The target is a bacterial BMC domain-containing protein: MDAIGLIEVIGYVAAIEASDACLKSANVNIVRVDKVGAGIVTLTICGDVGAVKAALEAGEIAASRVGTLRTSHIIPRIHNEVTNALFKTKEPKVCEVSEDKEKNFEIFLSYTS

The starting binder is a 76-residue minibinder: SSFFENLLRKKFFKVAWESLRVKLKQRGASSEDLKKYKELRNASKGKISPDIIKFLFKFFAKQTLMVMYELVKNDQ

Predicted complex (target, then binder):
């Protein structure tokens, strides 16, 4: 069962530390990064409910060490199976890293300095 | 964006890059690694560059570096 975790921090270093801690602590993906102003960054992580819970705990600790943690939340996806059955959609790749973002990152890495 | 927003953004970049050096030490970066980091930052004039990101793969997961790129790509 997939869940969504939200971590809101102040500072890029806190965001990077929280991201790294989440990824190393559990089998999750970071599916959104939002800069909401005034140095506030929101990370959206996704994975199995247990994995997201473990990742948020690790990310909160990491963010607190190097910056300011503002909030964190778990949002369980209660109706994903019902939504898929009712609308007959392809199994969504909700918890996968965006292909467009990955392509843009790889293009960036291909440039020589 | 306003003058004040640009000033705050510059402060965040400066803190981020200096704090990242400390983080590299915590992750086991040698003196040679820290010299390389400084050289790469100087060559890029303090901006994130492909060479800096490639160097950071030694210390961070790919998705973490993608987050770093997303945070800075429109501010440089």
């Amino acid at each position: 069962m997939d869940a969504i975790g939200l971590i809101e921090v102040i500072g890029y270093v806190a965001a990077i530390e929280a991201s790294d801690a989440c990824l190393k602590s559990a089998n999750v993906n970071i599916v959104r990064v939002d800069k909401v102003g005034a140095g506030i960054v929101t990370l959206t992580i996704c994975g199995d409910v247990g994995a997201v819970k473990a990742a948020l705990e690790a990310g909160e600790i990491a963010a607190s060490r190097v910056g300011t943690l503002r909030t964190s939340h778990i949002i369980p996806r209660i109706h994903n199976e019902v939504t898929n059955a009712l609308f007959k959609t392809k199994e969504p790749k909700v918890c996968e890293v965006s292909e467009d973002k990955e392509k843009n990152f790889e293009i960036f890495l291909s440039y020589t300095s | 964006s306003s003058f004040f927003e640009n000033l705050l953004r510059k402060k965040f970049f400066k803190v981020a890059w200096e704090s990242l050096r400390v983080k590299l030490k915590q992750r086991g970066a040698s003196s040679e690694d820290l010299k390389k980091y400084k050289e790469l930052r100087n060559a890029s004039k303090g901006k994130i560059s492909p060479d800096i990101i490639k160097f950071l793969f030694k210390f961070f997961a790919k998705q973490t570096l993608m987050v770093m790129y997303e945070l800075v790509k429109n501010d440089q």

The site combines a hydrophobic stretch of target helix (F105, F108, L109) with a mixed helical surface (Y12, I16, E17, D20, L23, K24) and nearby strand residues (N29, I30, V33, K35). The binder's fourth helix spans these regions, flanked by contacts from its first and third helices. All structures and outcomes here come from computation, and no affinity has been measured.

## Position 2

What does S2->N do at the binder's N-terminus? Predicted affinity stays about the same. Neither small polar side chain keeps up a contact with the target, so the starting binder remains the working design.

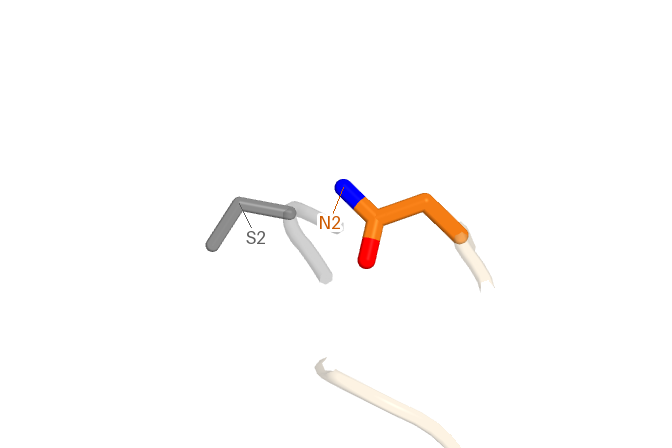
S2->N, with the old binder laid onto the new pose and no target residue near enough to draw; close-ups show old side chains in gray, new ones in orange and target residues in blue. Each close-up shows one of several predicted models, with close polar atoms joined by dashes; the discussion ignores those that don't recur across predictions.

## Position 38

How does the charge reversal K38->E in the binder's second helix fare? It leaves predicted affinity essentially level. Neither lysine nor glutamate engages the target from here, and the change is dropped.

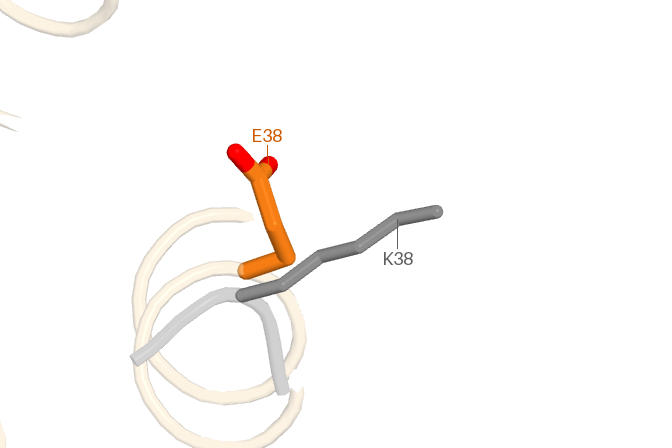
K38->E, with no target residue close enough to draw.

## Position 57

What follows from F57->L in the binder's third helix? Predicted affinity hardly moves. Phenylalanine rests against target F105 and L109, whereas the smaller leucine only grazes L109. The ring's extra contact appears dispensable in this setting, but the swap brings no gain and F57 stays.

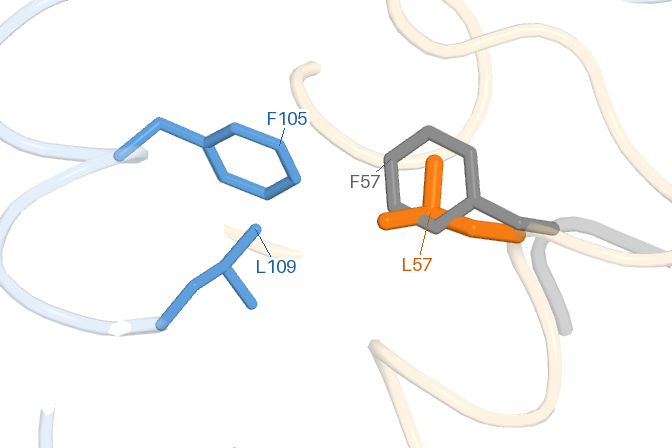
F57->L beside target F105 and L109.

## Position 23

Does K23->R in the binder's first helix make a difference? Predicted affinity rises. Lysine lies against target E17 and forms a salt bridge with it. Arginine keeps both interactions and also reaches target V13 and V66, while binder F60 gains contact with target I16. The longer side chain, with its flat charged end, probably covers more surface without giving up the charge pairing. This variant becomes the working design.

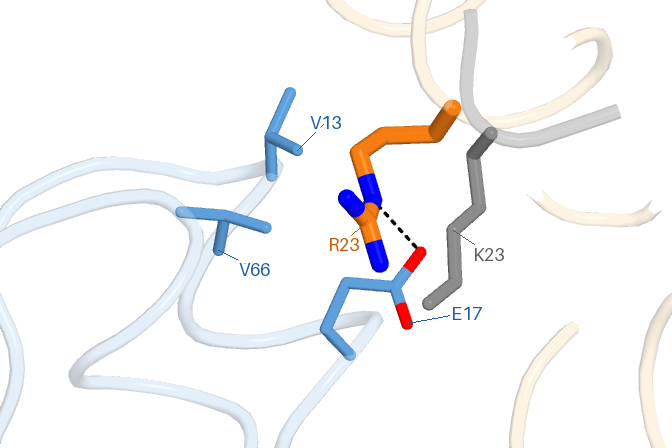
K23->R with target V13, E17 and V66.

## Position 63

What happens with Q63->E in the binder's fourth helix? Predicted affinity falls. Glutamine touches target L23 and V97 and hydrogen-bonds to target N29 and the backbone of I30. Glutamate retains only the L23 contact. Binder A61 also loses its backbone hydrogen bond to target D20, though binder V67 picks up target S19.

Glutamine's amide can both donate and accept hydrogen bonds, while a charged glutamate can only accept and is costly to bury. That likely explains the loss, and Q63 is retained.

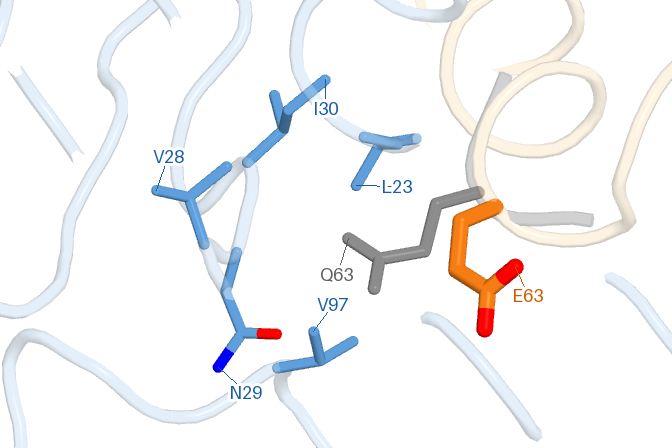
Q63->E among target L23, V28, N29, I30 and V97.

## Position 61

How does the binder respond to A61->S, in the loop before its fourth helix? There is little change in predicted affinity. Alanine's backbone hydrogen-bonds to target D20, while serine merely brushes D20 and target L23. Binder T64 loses its own hydrogen bond to D20, and binder M66 gains contact with target K101. These losses seem to be tolerated or offset. The working design keeps alanine.

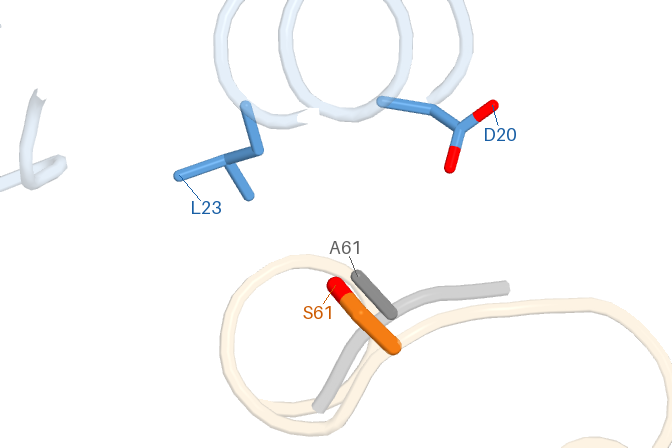
A61->S next to target D20 and L23.

## Position 62

What comes of K62->R at the start of the binder's fourth helix? The result is a rise in predicted affinity. Both side chains form salt bridges with target E102 and E106 and lie against target F105, a setting suited to a long, positively charged residue.

The differences lie elsewhere. Binder I53, A61 and M66 gain contacts with target F108, L23 and K101, respectively, while binder R23 loses its salt bridge to target E17. Arginine may therefore help by adjusting how the binder sits. It joins R23 in the working design.

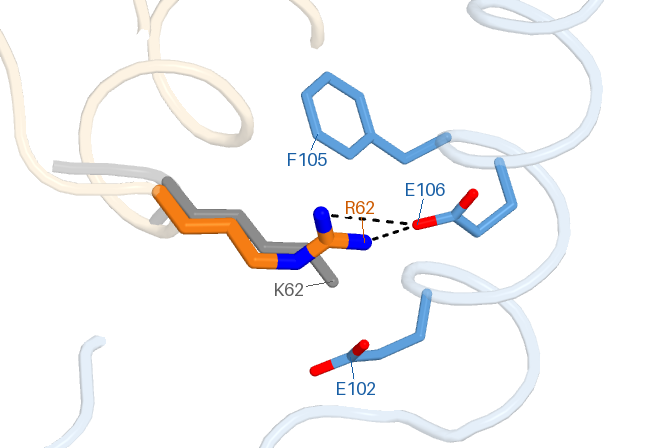
K62->R with target E102, F105 and E106.

## Position 68

What is the effect of M68->Y in the binder's fourth helix? Predicted affinity falls. Methionine and tyrosine both touch target I16, and binder F13 gains contact with target Y12, so the contacts do not account for the decline. A rigid ring may fit this spot less well than a flexible methionine. M68 stays.

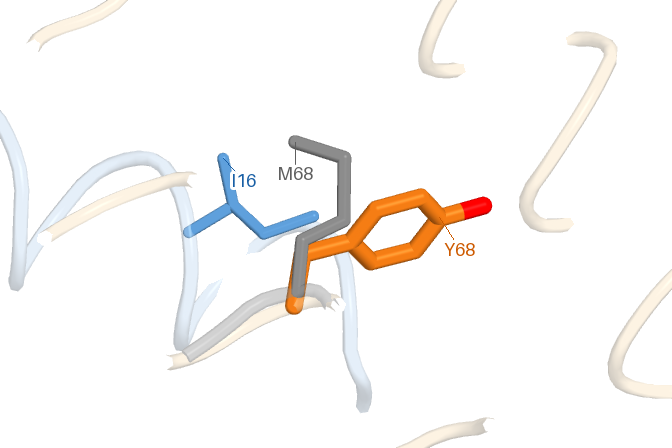
M68->Y against target I16.

## Position 15

Does V15->L in the binder's first helix matter? Predicted affinity is about the same as before. Neither hydrophobic side chain makes lasting contact with the target in this comparison, and valine is kept.

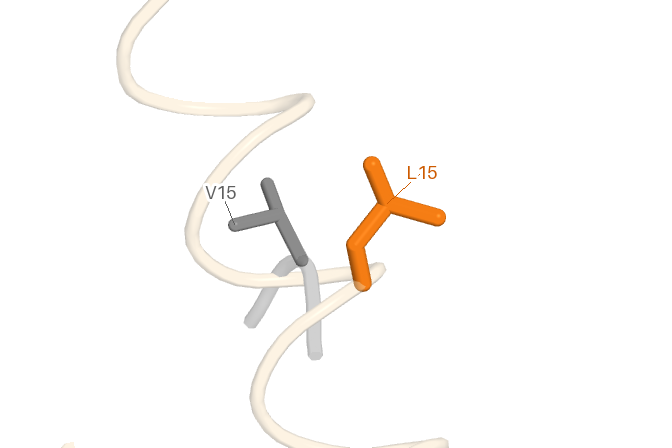
V15->L, with no target residue in drawing range.

## Position 59

Where does F59->Y, at the end of the binder's third helix, lead? Predicted affinity rises. Both residues hydrogen-bond to target K24 through their backbone, and the added hydroxyl finds no target partner, leaving the gain unexplained by contacts. A more polar ring may simply suit this position. Y59 is carried forward.

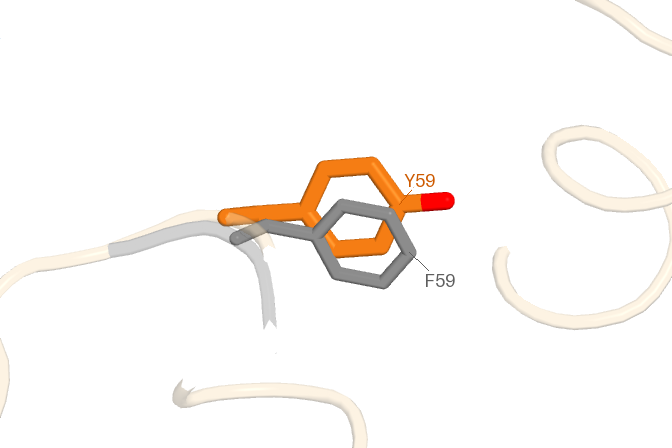
F59->Y, with no target residue near enough to be shown.

## Position 61 again

What does A61->P do in the binder's loop? Predicted affinity falls sharply. Alanine touches target L23 and donates a backbone hydrogen bond to target D20. Proline touches L23 and target K24, but has no backbone NH to donate. The hydrogen bonds from binder Y59 to K24 and binder T64 to D20 also disappear. Binder E70 shifts from target K101 to V33, and binder F13 meets target Y12.

Serine also gave up bonds to D20 at little cost, so their loss is unlikely to be the whole story. Proline's constrained backbone probably distorts the loop as well. The change is discarded.

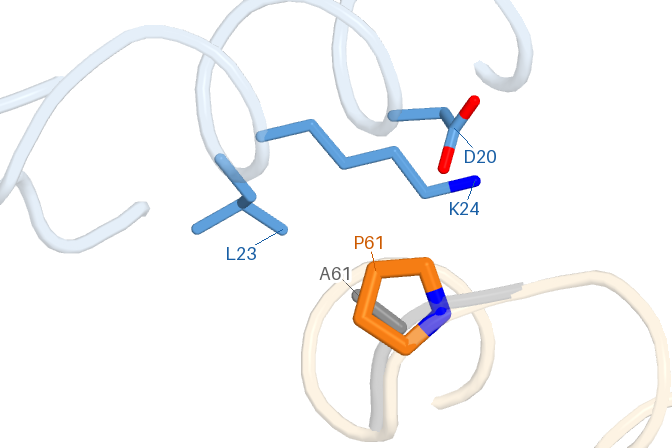
A61->P with target D20, L23 and K24.

## Position 60

How does F60->W fare in the same binder loop? It brings a large fall in predicted affinity. Phenylalanine sits against target I16. Tryptophan instead lies against target D20 and hydrogen-bonds to target E17, while binder A61 loses contact with target L23. The larger ring apparently cannot occupy the same hydrophobic spot, and a new hydrogen bond does not compensate. F60 remains.

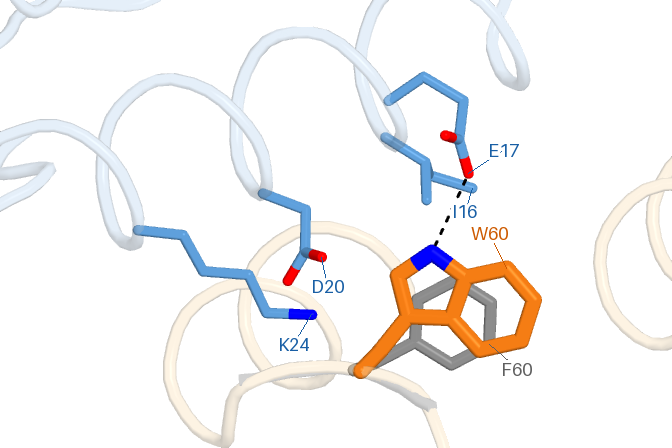
F60->W among target I16, E17, D20 and K24.

## Position 5

What results from E5->W early in the binder's first helix? Predicted affinity falls. Neither residue holds a contact with the target here, and binder F13 gains one with target Y12, so the contacts offer no clear cause. The bulky hydrophobic ring might disturb the binder itself. Glutamate is retained.

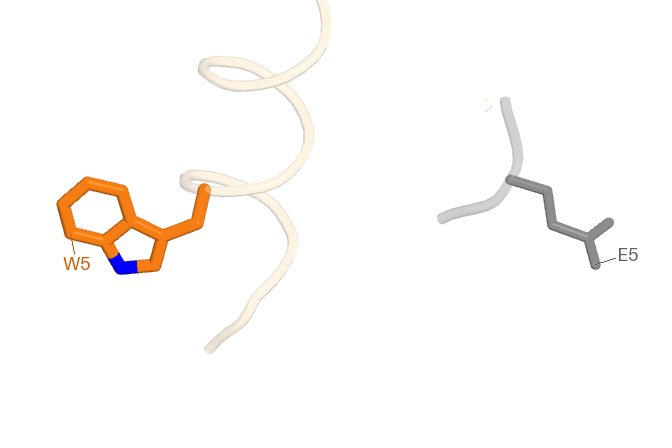
E5->W, with the old binder laid onto the new pose and no target residue close enough to draw.

## Position 68 again

What about M68->S in the binder's fourth helix? Predicted affinity falls steeply. Serine still touches target I16, as methionine does, but offers far less nonpolar surface. Together with the tyrosine variant, this suggests that the position needs a sizeable hydrophobic side chain that can adapt its shape. The working design keeps M68.

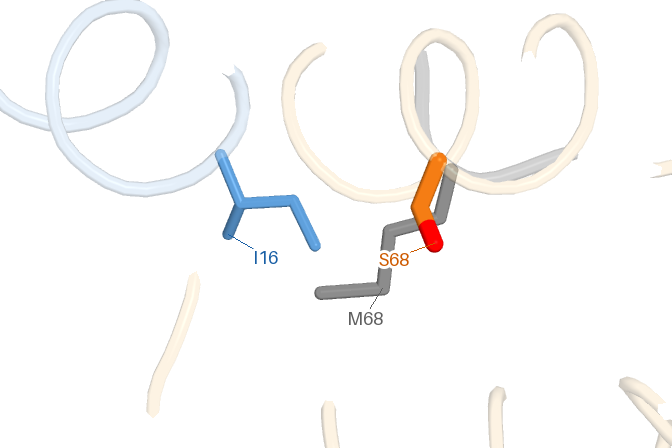
M68->S beside target I16.

## Position 59 again

How does Y59->H compare at the end of the binder's third helix? Predicted affinity rises. The backbone hydrogen bond to target K24 persists. Elsewhere, binder Q26 gains contact with target R65 and binder I48 with target T112, while binder I53 leaves target L109. As with tyrosine, any benefit from the more polar ring seems indirect, perhaps through a shift in the binder's seating. H59 enters the working design.

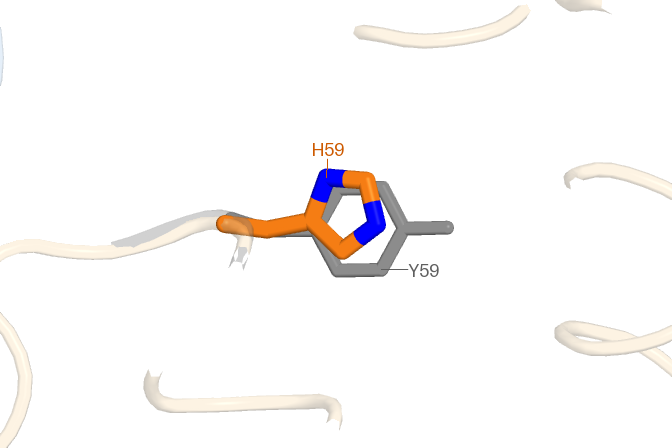
Y59->H, with no target residue close enough to appear.

## Position 5 again

What does E5->D do in the binder's first helix? Predicted affinity holds roughly steady. In the current working design glutamate rests against target Y111, which the shorter aspartate only skims. That contact appears to contribute little, and E5 stays.

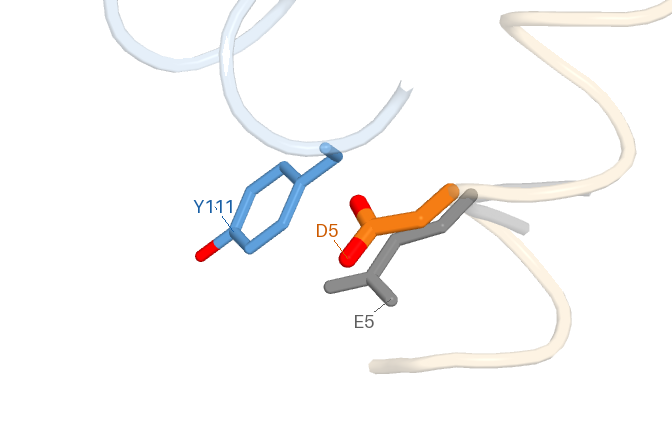
E5->D near target Y111.

## The resulting design

The best design overall carries K23->R/F59->H/K62->R. Its predicted affinity is far above that of the starting binder, and its interface is modelled with confidence.

Its sequence is: SSFFENLLRKKFFKVAWESLRVRLKQRGASSEDLKKYKELRNASKGKISPDIIKFLFKHFARQTLMVMYELVKNDQ

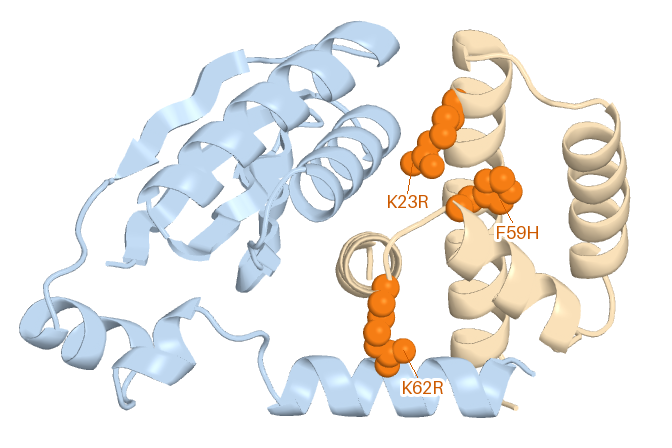
The final complex, with the target in pale blue, the binder in pale orange and the side chains that differ from the start as orange spheres.

## What the target wants

The predictions favor hydrophobic cover for target I16, supplied by phenylalanine at binder position 60 and methionine at 68. Next to these, they favor a small residue with a backbone NH at 61 and glutamine at 63, whose amide bonds to target N29 and the I30 backbone.

Arginine is preferred to lysine at binder positions 23 and 62. In the final model, R23 pairs with target E17 and D20, and R62 pairs with target E106 while lying against F105. At binder position 59, histidine does best and tyrosine beats phenylalanine, although the direct contact is through the backbone.

The rest of the binder's fourth helix also carries the modelled interface, though these positions were not varied. Binder M66 and Y69 cover target F105, binder V67 and L71 cover the strand surface around target V33, and binder D75 pairs with target K35.

The predictions argue most strongly against tryptophan at binder position 60, proline at 61 and serine at 68. They also disfavor glutamate at 63, tyrosine at 68 and tryptophan at 5.